Target sequence: MPQNYFMVRHIVFLKYQGLLNQADQDEVVREVKSQLELLPAIIPGIDFFEVHHVLPIDGSSPDLVIVSEFADMDALKAYLFHPAHLAFVEWNKDKCPKIAAADSLI

Starting nanobody (VHH) sequence: EVQLVESGGGLVQPGGSLTLSCAASGSTFSELDYAWYRQAPGKKRELVAGIESDGSTIYMDSVKGRFTISRDNAKNSVYLQMNSLRAEDTAVYYCAAFDFDPNPFVYWGQGTLVTVSS

The two are predicted to dock like this:
């Protein structure tokens, strides 16, 4: 069986949900990206983790995408329940909350 | 909004057992994920065990085989059965609830103290 059959890819889309003007909205989005990028140094068991600005195709496009990979579902669950991840979720709930997520085997 | 009330903490001898309870109110219990965390003095809060709405569980390595997380949807409650307790299990234990759809929410209980000492 392929060695990477058991790896898990976790993809999350985030979208700003406030009322600020565009310049202030862009600043919030950059701050959210910056805070996400701290997590791999704090949370063990992340095999791949990148956060990218999403290209704005239309007004429904997300602002950020997280692309992450884990050795298995237990590693993904450990990330999701990790206190640093929870602290980010709480801090981010009025900024760029998750609007979609997907998990796949790779 | 979800309110969480922990109970069951106390003083116990090494090798003993305790059951922690977390009663949830104010939301649809069966749709949420839950976890127990603990924080010892001078240490960071750490995950102990988690249980998803579908019953899937996760445990930190040092508690595997000794602790069991469970949920009872009829009683709106989450439990942590702690067996073979050790001094290093001494901490304040916190229940947390997660609702990630459509709006992410993280709710914390007040904590319950577990002291393992002879």
């Amino acid at each position: 069986m392929p060695q990477n059959y058991f790896m898990v890819r976790h993809i999350v889309f985030l979208k700003y949900q406030g009322l600020l003007n565009q310049a202030d909205q862009d600043e919030v989005v950059r701050e959210v990206k910056s805070q996400l990028e701290l997590l791999p140094a704090i949370i063990p068991g992340i095999d791949f983790f990148e956060v990218h600005h999403v290209l704005p195709i239309d007004g429904s496009s997300p602002d950020l995408v997280i692309v992450s990979e884990f050795a298995d579902m237990d590693a993904l669950k450990a990330y999701l329940f990790h206190p640093a991840h929870l602290a980010f979720v709480e801090w981010n709930k009025d900024k760029c909350p998750k609007i979609a997520a997907a998990d796949s085997l790779i | 909004e979800v309110q969480l009330v922990e109970s069951g903490g106390g003083l116990v001898q090494p090798g003993g057992s305790l059951t922690l309870s977390c009663a949830a109110s104010g939301s649809t219990f069966s749709e949420l994920d839950y976890a127990w965390y603990r924080q010892a003095p001078g240490k960071k809060r750490e995950l102990v065990a988690g249980i998803e709405s579908d019953g899937s569980t996760i445990y930190m390595d040092s508690v595997k085989g000794r602790f069991t997380i469970s949920r009872d949807n009829a009683k709106n409650s989450v439990y942590l059965q702690m067996n073979s307790l050790r001094a290093e299990d001494t901490a304040v234990y916190y229940c947390a609830a997660f609702d990630f759809d459509p709006n992410p929410f993280v709710y914390w209980g007040q904590g319950t103290l577990v002291t393992v000492s002879s």

The target is a stress-response A/B barrel domain-containing protein from Bacteroidota. The site is mostly helical, taking in target Asp74, Lys77, Ala78, Leu80, Phe81, Pro83, His85, Leu86, Val89, Glu90 and Lys93, along with Ile99 in a strand and Gln17, Pro97 and Lys98 in loops. Numbering runs sequentially along each chain, without an antibody scheme. All structures and binding effects here are computed predictions, and experiments might show something different.

## Mutant 1: Ser56Asp

This mutation puts a negative charge at Ser56 in the nanobody's CDR2. The starting design has no reliable placement on the target, so the serine's contacts are unknown.

Predicted binding is about the same. The mutant cannot be placed reliably either, leaving no contacts to interpret, and the starting design is kept.

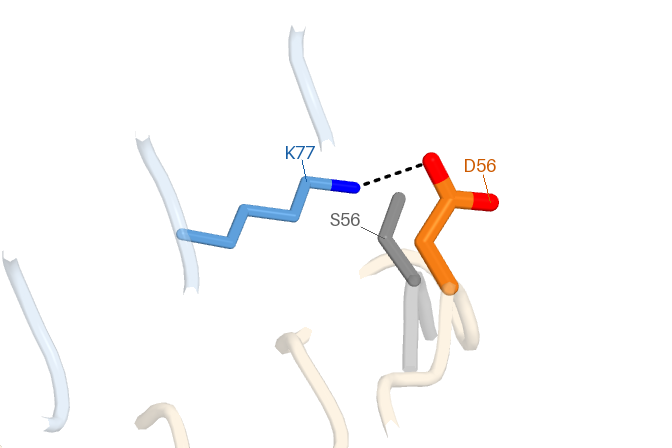
Ser56Asp and target Lys77, with the old side chain in gray, the new one in orange and the target in blue. Throughout, dashed lines are the polar contacts of just the one model drawn; only those that persist from model to model count as bonds in the text.

## Mutant 2: Asp54Asn

Asp54, another CDR2 residue whose contacts are unknown, becomes asparagine, which keeps the shape and drops the charge.

There is no clear predicted gain or loss. Asn54 makes no consistent contact with the target, which may be why its charge matters little. The starting design stays.

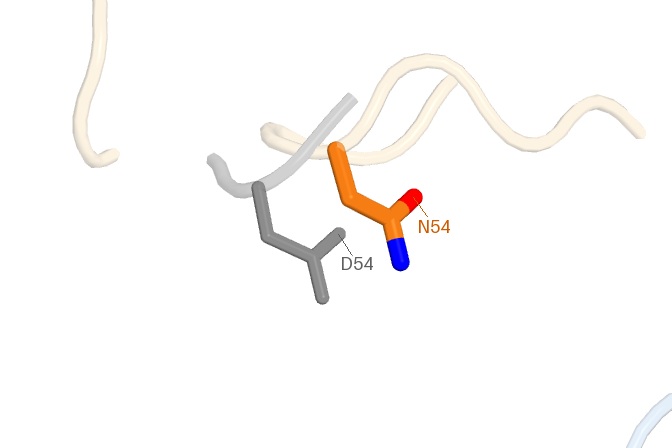
Asp54Asn, with no target residue near enough to show.

## Mutant 3: Asp101Gly

In CDR3, Asp101 gives way to glycine, removing an acidic side chain altogether. What the aspartate touches is again uncertain.

The result is a large predicted gain. The nanobody now has a defined placement, although Gly101 only grazes target Lys98. The benefit is probably indirect: glycine allows backbone angles that other residues disfavor, and the loop may also sit better with less negative charge. This mutant becomes the best design so far.

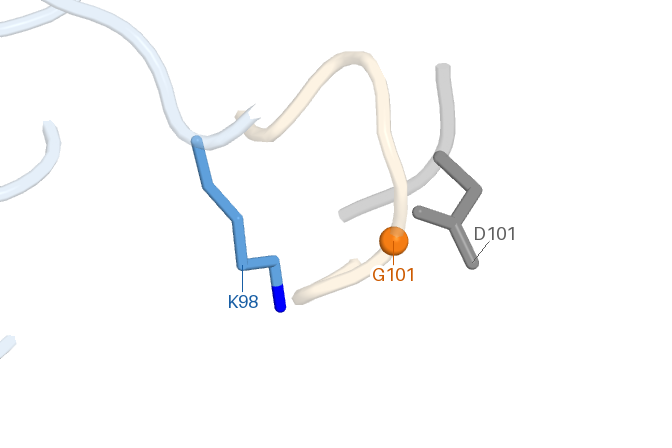
Asp101Gly beside target Lys98.

## Mutant 4: Ser56Asn

With Gly101 in place, Ser56 lightly brushes target Lys77. Here it becomes asparagine, somewhat larger and still polar.

Predicted affinity is essentially unchanged. Asn56 makes the same glancing contact, suggesting that either small polar residue suits this edge of the site. Serine is retained.

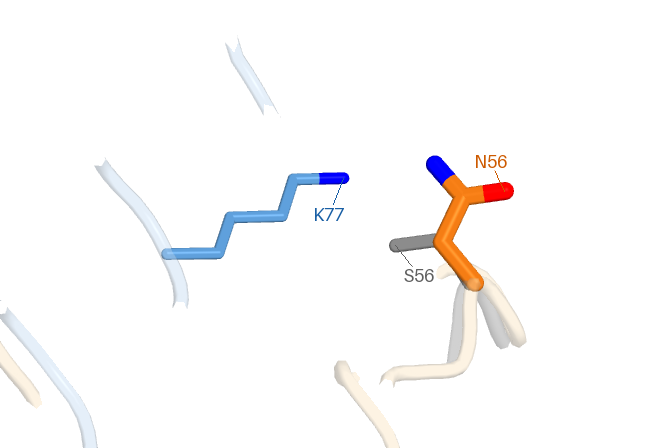
Ser56Asn beside target Lys77.

## Mutant 5: Val106Asn

Val106 in CDR3 rests against target Leu86, Val89 and Glu90. Asparagine replaces its branched hydrocarbon with an amide of similar size.

Predicted binding is weaker. Asn106 only skims those residues, binder Phe100 loses contact with target His85, and the hydrogen bond from framework Trp108 to target Glu90 disappears. A new contact between CDR1 Asp33 and target Phe81 does not compensate. An amide is probably a poor match for leucine and valine side chains, which offer it no hydrogen bonds. Val106 stays.

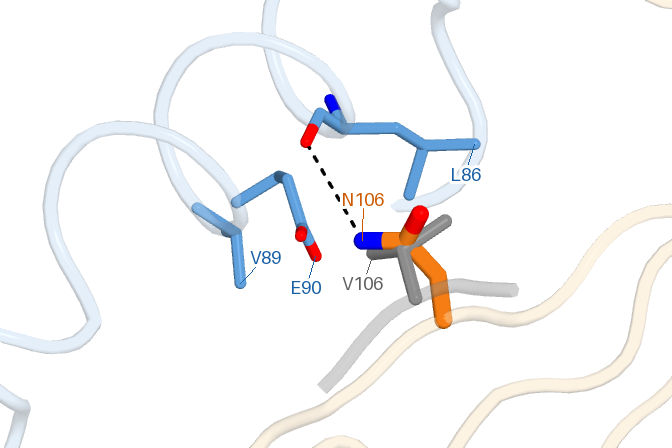
Val106Asn with target Leu86, Val89 and Glu90.

## Mutant 6: Ser53Asn

Ser53 in CDR2, which has no persistent contact with the target, is changed to asparagine.

The mutation leaves predicted affinity about where it was. Asn53 does not engage the target either, so this side chain seems to lie outside the interface. The change is not carried forward.

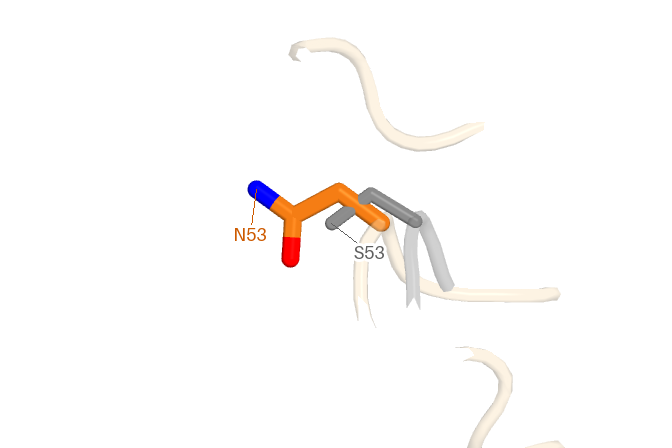
Ser53Asn, with no target residue close enough to draw.

## Mutant 7: Phe105Val

Phe105 in CDR3 makes only marginal contact with target Val89. The mutation trades its ring for the short, branched side chain of valine.

This brings a predicted loss. Val105 has no consistent target contact, and binder Trp108 loses its hydrogen bond to target Glu90, though binder Asp33 now meets target Phe81. The phenylalanine may help shape CDR3 and position its neighbors despite touching so little itself. It is kept.

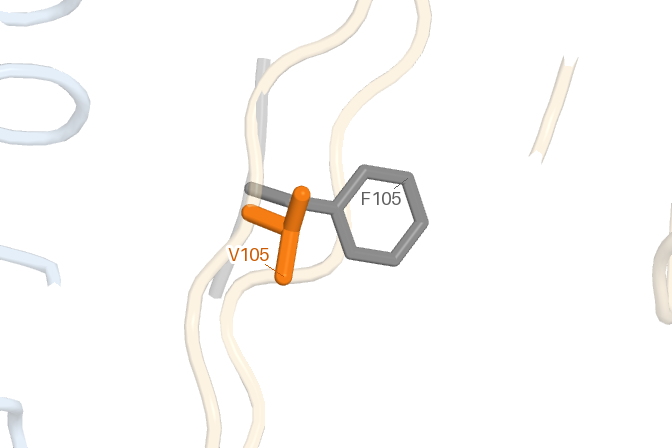
Phe105Val, with no target residue in range.

## Mutant 8: Pro102Glu

Pro102 in CDR3 just reaches target Lys98. Glutamate frees the backbone from the proline ring and adds a negative charge.

Predicted binding holds about level. Glu102 also only brushes the lysine, while binder Glu52 loses its packing against target Lys77. Nearby opposite charges need not form a salt bridge, perhaps because water already satisfies both. Pro102 remains.

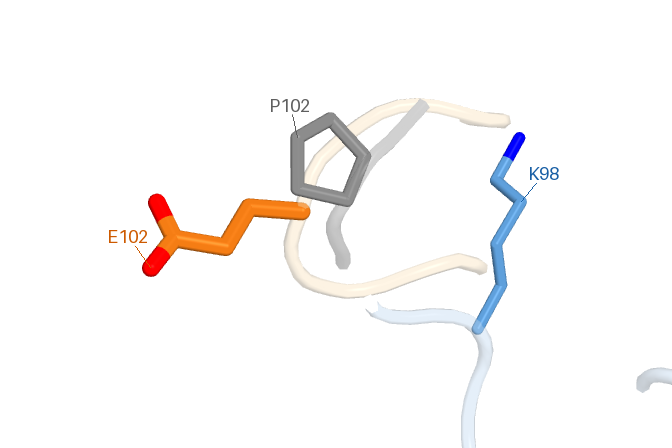
Pro102Glu beside target Lys98.

## Mutant 9: Phe98Trp

The nanobody's Phe98, in CDR3, lies against target Phe81 and Leu86. Tryptophan enlarges its aromatic ring system.

Predicted affinity is lower. Trp98 touches the same residues, but target Glu90 loses both its packing with binder Val106 and its hydrogen bond with binder Trp108. The extra bulk probably displaces the neighboring part of the interface, and the mutation is dropped.

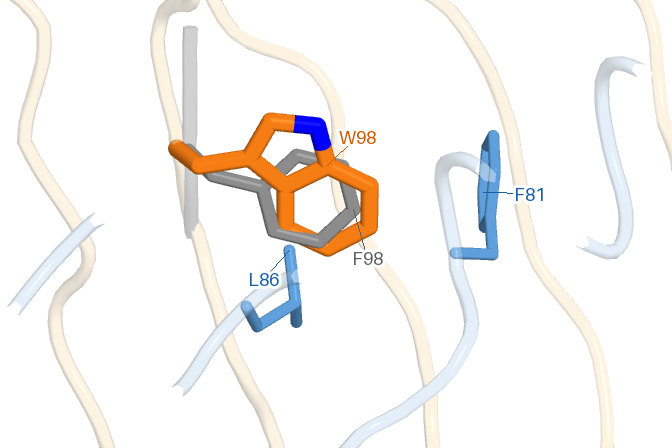
Phe98Trp with target Phe81 and Leu86.

## Mutant 10: Ser56Met

Ser56, in light contact with target Lys77, now becomes methionine, which is long and nonpolar.

A predicted loss follows. Met56 does pack against the lysine, but the hydrogen bond between binder Trp108 and target Glu90 is gone. Since aspartate and asparagine make little difference here, the longer side chain may tilt the nanobody, gaining a local contact at the expense of a distant one. Serine stays.

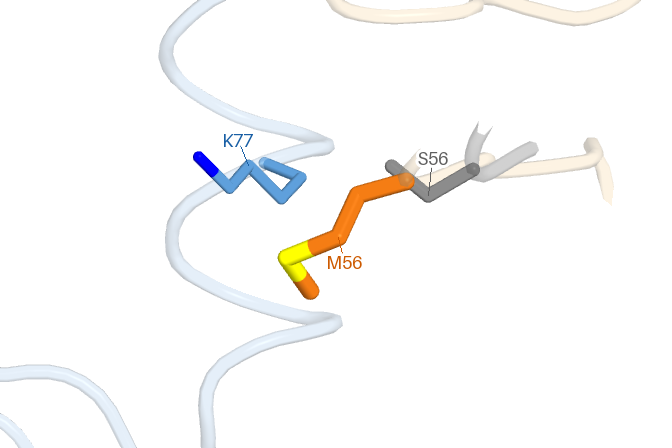
Ser56Met beside target Lys77.

## Mutant 11: Asp99Asn

The nanobody's Asp99, in CDR3, has no stable contact with the target. Asparagine turns its carboxylate into a neutral amide.

Predicted binding is far stronger. Asn99 still does not engage the target, but its neighbors do more: Phe100 gains packing against target Phe81, Pro102 meets target Ile99, and Asn103 forms a backbone-to-backbone hydrogen bond with target Lys98. Removing the charge, or adding a hydrogen-bond donor, probably lets the loop settle into a better-fitting shape. The best design so far now carries Asp99Asn and Asp101Gly.

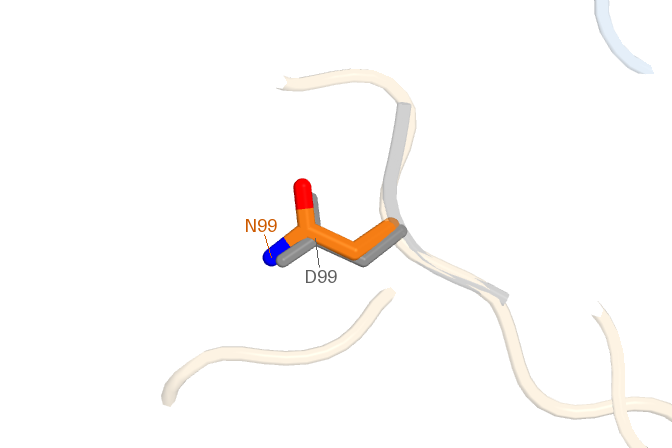
Asp99Asn, with no target residue near enough to show.

## Mutant 12: Ile58Leu

Ile58 in CDR2 sits against target Lys77, Ala78 and Phe81. Leucine has the same size but branches farther from the backbone.

Little changes in predicted affinity. Leu58 keeps the contacts with Lys77 and Phe81 and gives up Ala78, so a similar aliphatic shape appears to be enough. Isoleucine is retained.

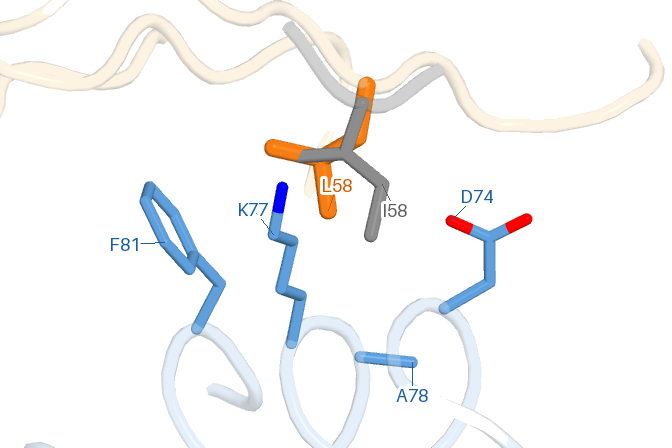
Ile58Leu with target Asp74, Lys77, Ala78 and Phe81.

## Mutant 13: Ile58Tyr

The same isoleucine, touching target Lys77, Ala78 and Phe81, is replaced by tyrosine with its hydroxyl-tipped ring.

The predicted loss is large. Tyr58 contacts Lys77 and Ala78 but no longer Phe81. Binder Glu52 also loses its packing with target Lys77 and Phe81, and binder Asn103 its backbone bond to target Lys98. The ring is probably too large for a space that accepts isoleucine or leucine. Ile58 stays.

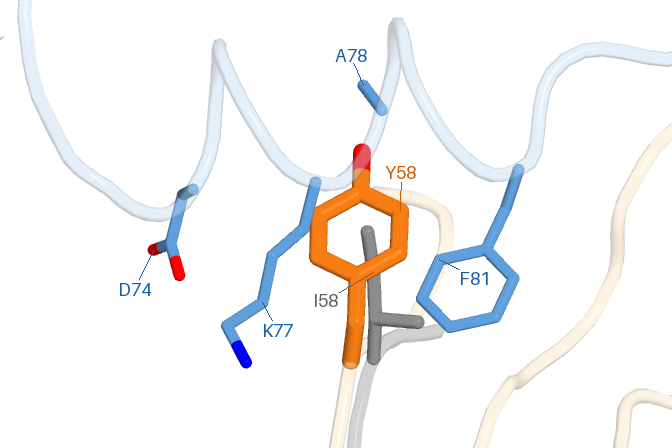
Ile58Tyr with target Asp74, Lys77, Ala78 and Phe81.

## Mutant 14: Pro104Met

Pro104 in CDR3 nestles against target Val89 and Lys98. Methionine swaps its rigid ring for a flexible chain.

The mutant has weaker predicted binding. Met104 keeps Val89 and reaches target His85 instead of Lys98, while binder Pro102 comes away from target Ile99. Proline likely holds the loop in a shape that follows target Lys98 and Ile99, and it is kept.

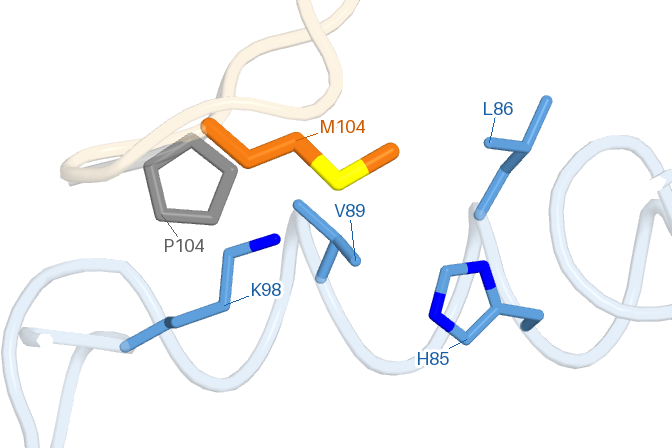
Pro104Met with target His85, Leu86, Val89 and Lys98.

## Mutant 15: Gly50Ser

Gly50 in CDR2 has only a faint contact with target Phe81. Serine adds a small polar side chain where there was none.

Predicted affinity is far lower, and the nanobody can no longer be placed with confidence. There are no new contacts to explain this, but the glycine plausibly leaves room for the target's Phe81 ring, which even serine would crowd. Gly50 remains.

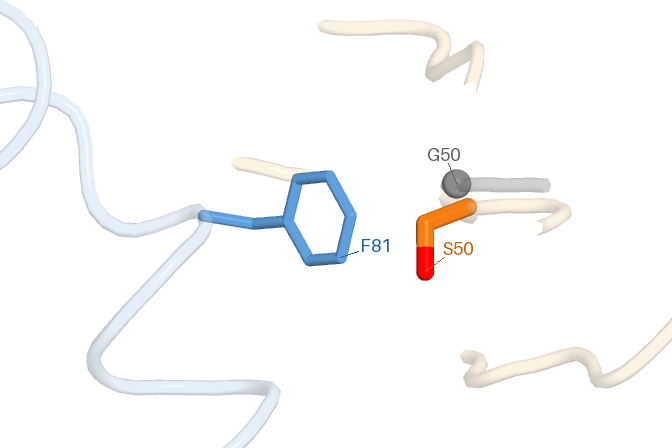
Gly50Ser beside target Phe81.

## Mutant 16: Phe100Tyr

Phe100 in CDR3 fits among target Leu80, Phe81, His85 and Leu86, and its backbone hydrogen-bonds to target Lys98. Tyrosine adds a hydroxyl at the ring's tip.

The outcome is a large predicted loss. Tyr100 gains a hydrogen bond to the Leu80 backbone and keeps the one to Lys98, but its packing shrinks to Leu80 and His85. Binder Pro102 separates from target Ile99, and binder Asn103 and Pro104 lose their hold on target Lys98. Accommodating the hydroxyl probably shifts the ring and the loop with it. Phenylalanine stays.

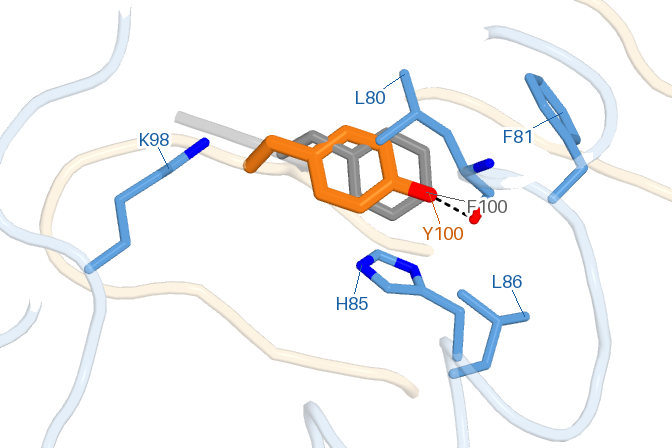
Phe100Tyr with target Leu80, Phe81, His85, Leu86 and Lys98.

## Mutant 17: Phe98Ile

Binder Phe98, in contact with target Phe81 and Leu86, becomes isoleucine, which is smaller, branched and still hydrophobic.

This gives a predicted gain. Ile98 keeps both partners, and binder Asp33 now packs against target Phe81. That contact also appears in mutants with weaker predicted binding, so it is unlikely to be the whole explanation. A compact side chain may simply fit this space more easily. Phe98Ile joins the best design so far.

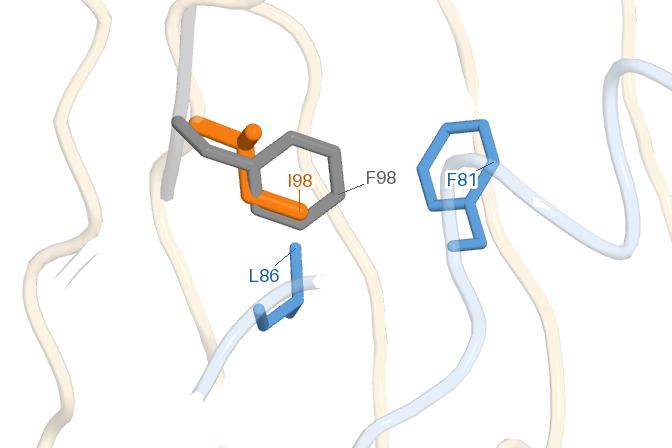
Phe98Ile with target Phe81 and Leu86.

## Mutant 18: Ile98Tyr

The new Ile98, resting on target Phe81 and Leu86, is changed to tyrosine, putting an aromatic ring back at this position.

Predicted binding is much weaker. Tyr98 touches the same residues, but binder Trp108 loses its hydrogen bond to target Glu90, as it does with tryptophan here. Together, the variants suggest a confined, nonpolar space that disfavors extra length and polar ring groups. Ile98 is kept.

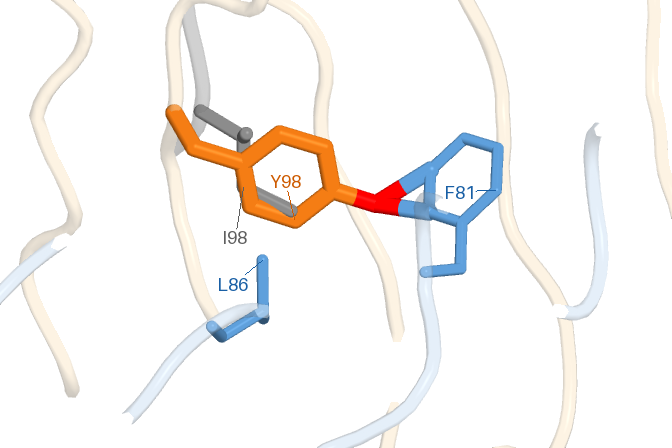
Ile98Tyr with target Phe81 and Leu86.

## Mutant 19: Phe100Tyr with Ile98

Phe100 again becomes tyrosine, this time alongside Ile98. The phenylalanine still contacts target Leu80, Phe81, His85 and Leu86, with its backbone bonded to target Lys98.

Once more, predicted affinity is far lower. Tyr100 bonds to the Leu80 backbone and keeps the old contacts except Phe81. Binder Pro102 again loses target Ile99, and binder Asn103 and Pro104 lose target Lys98. A smaller residue at binder position 98 apparently makes no room for the hydroxyl, so Phe100 stays.

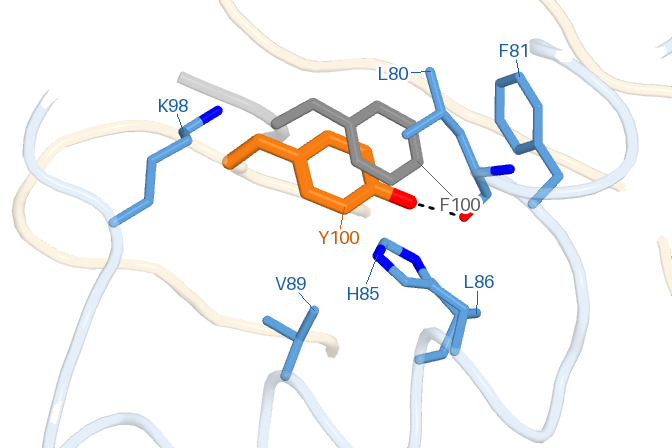
Phe100Tyr with target Leu80, Phe81, His85, Leu86, Val89 and Lys98.

## The final design and what the target wants

The best design overall carries Phe98Ile, Asp99Asn and Asp101Gly. Its predicted binding is far stronger than that of the starting nanobody, and its interface is modelled with confidence.

Final sequence: EVQLVESGGGLVQPGGSLTLSCAASGSTFSELDYAWYRQAPGKKRELVAGIESDGSTIYMDSVKGRFTISRDNAKNSVYLQMNSLRAEDTAVYYCAAINFGPNPFVYWGQGTLVTVSS

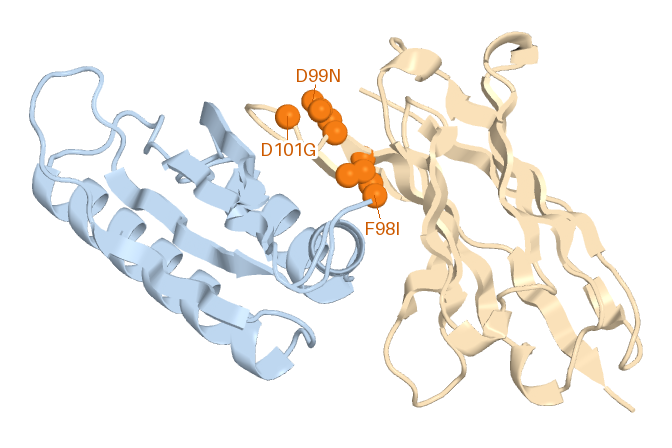
The final complex, with the target in pale blue, the nanobody in pale orange and the side chains that differ from the start as orange spheres.

The predictions favor a binder that closely surrounds target Phe81 and Leu86. Binder Asp33, Ala35, Leu47, Glu52, Ile58, Ile98 and Phe100 enclose Phe81, while framework Tyr37 hydrogen-bonds to its backbone and lies against target Pro83 and Leu86. In this core, the preferred binder residues are glycine at 50, isoleucine or leucine at 58, a compact hydrophobic residue at 98 and phenylalanine at 100.

Around the core, nonpolar binder Val106 covers target Leu86 and Val89, and binder Trp108 hydrogen-bonds to target Glu90. Target Lys77 takes a salt bridge from binder Glu52 and a hydrogen bond from Ser56, where a small polar residue suffices. Within CDR3, the predictions favor Asn99, Gly101, Pro104 and Phe105, probably because they shape the loop that pairs with the backbone of target Lys98.

The binder changes to avoid, by these predictions, are aspartate at 99 or 101, even a small side chain like serine at 50, tyrosine at 58, 98 or 100, tryptophan at 98, methionine at 56 or 104, valine at 105 and asparagine at 106. An added local contact tends to bring no predicted gain when the rest of the interface has to give way for it.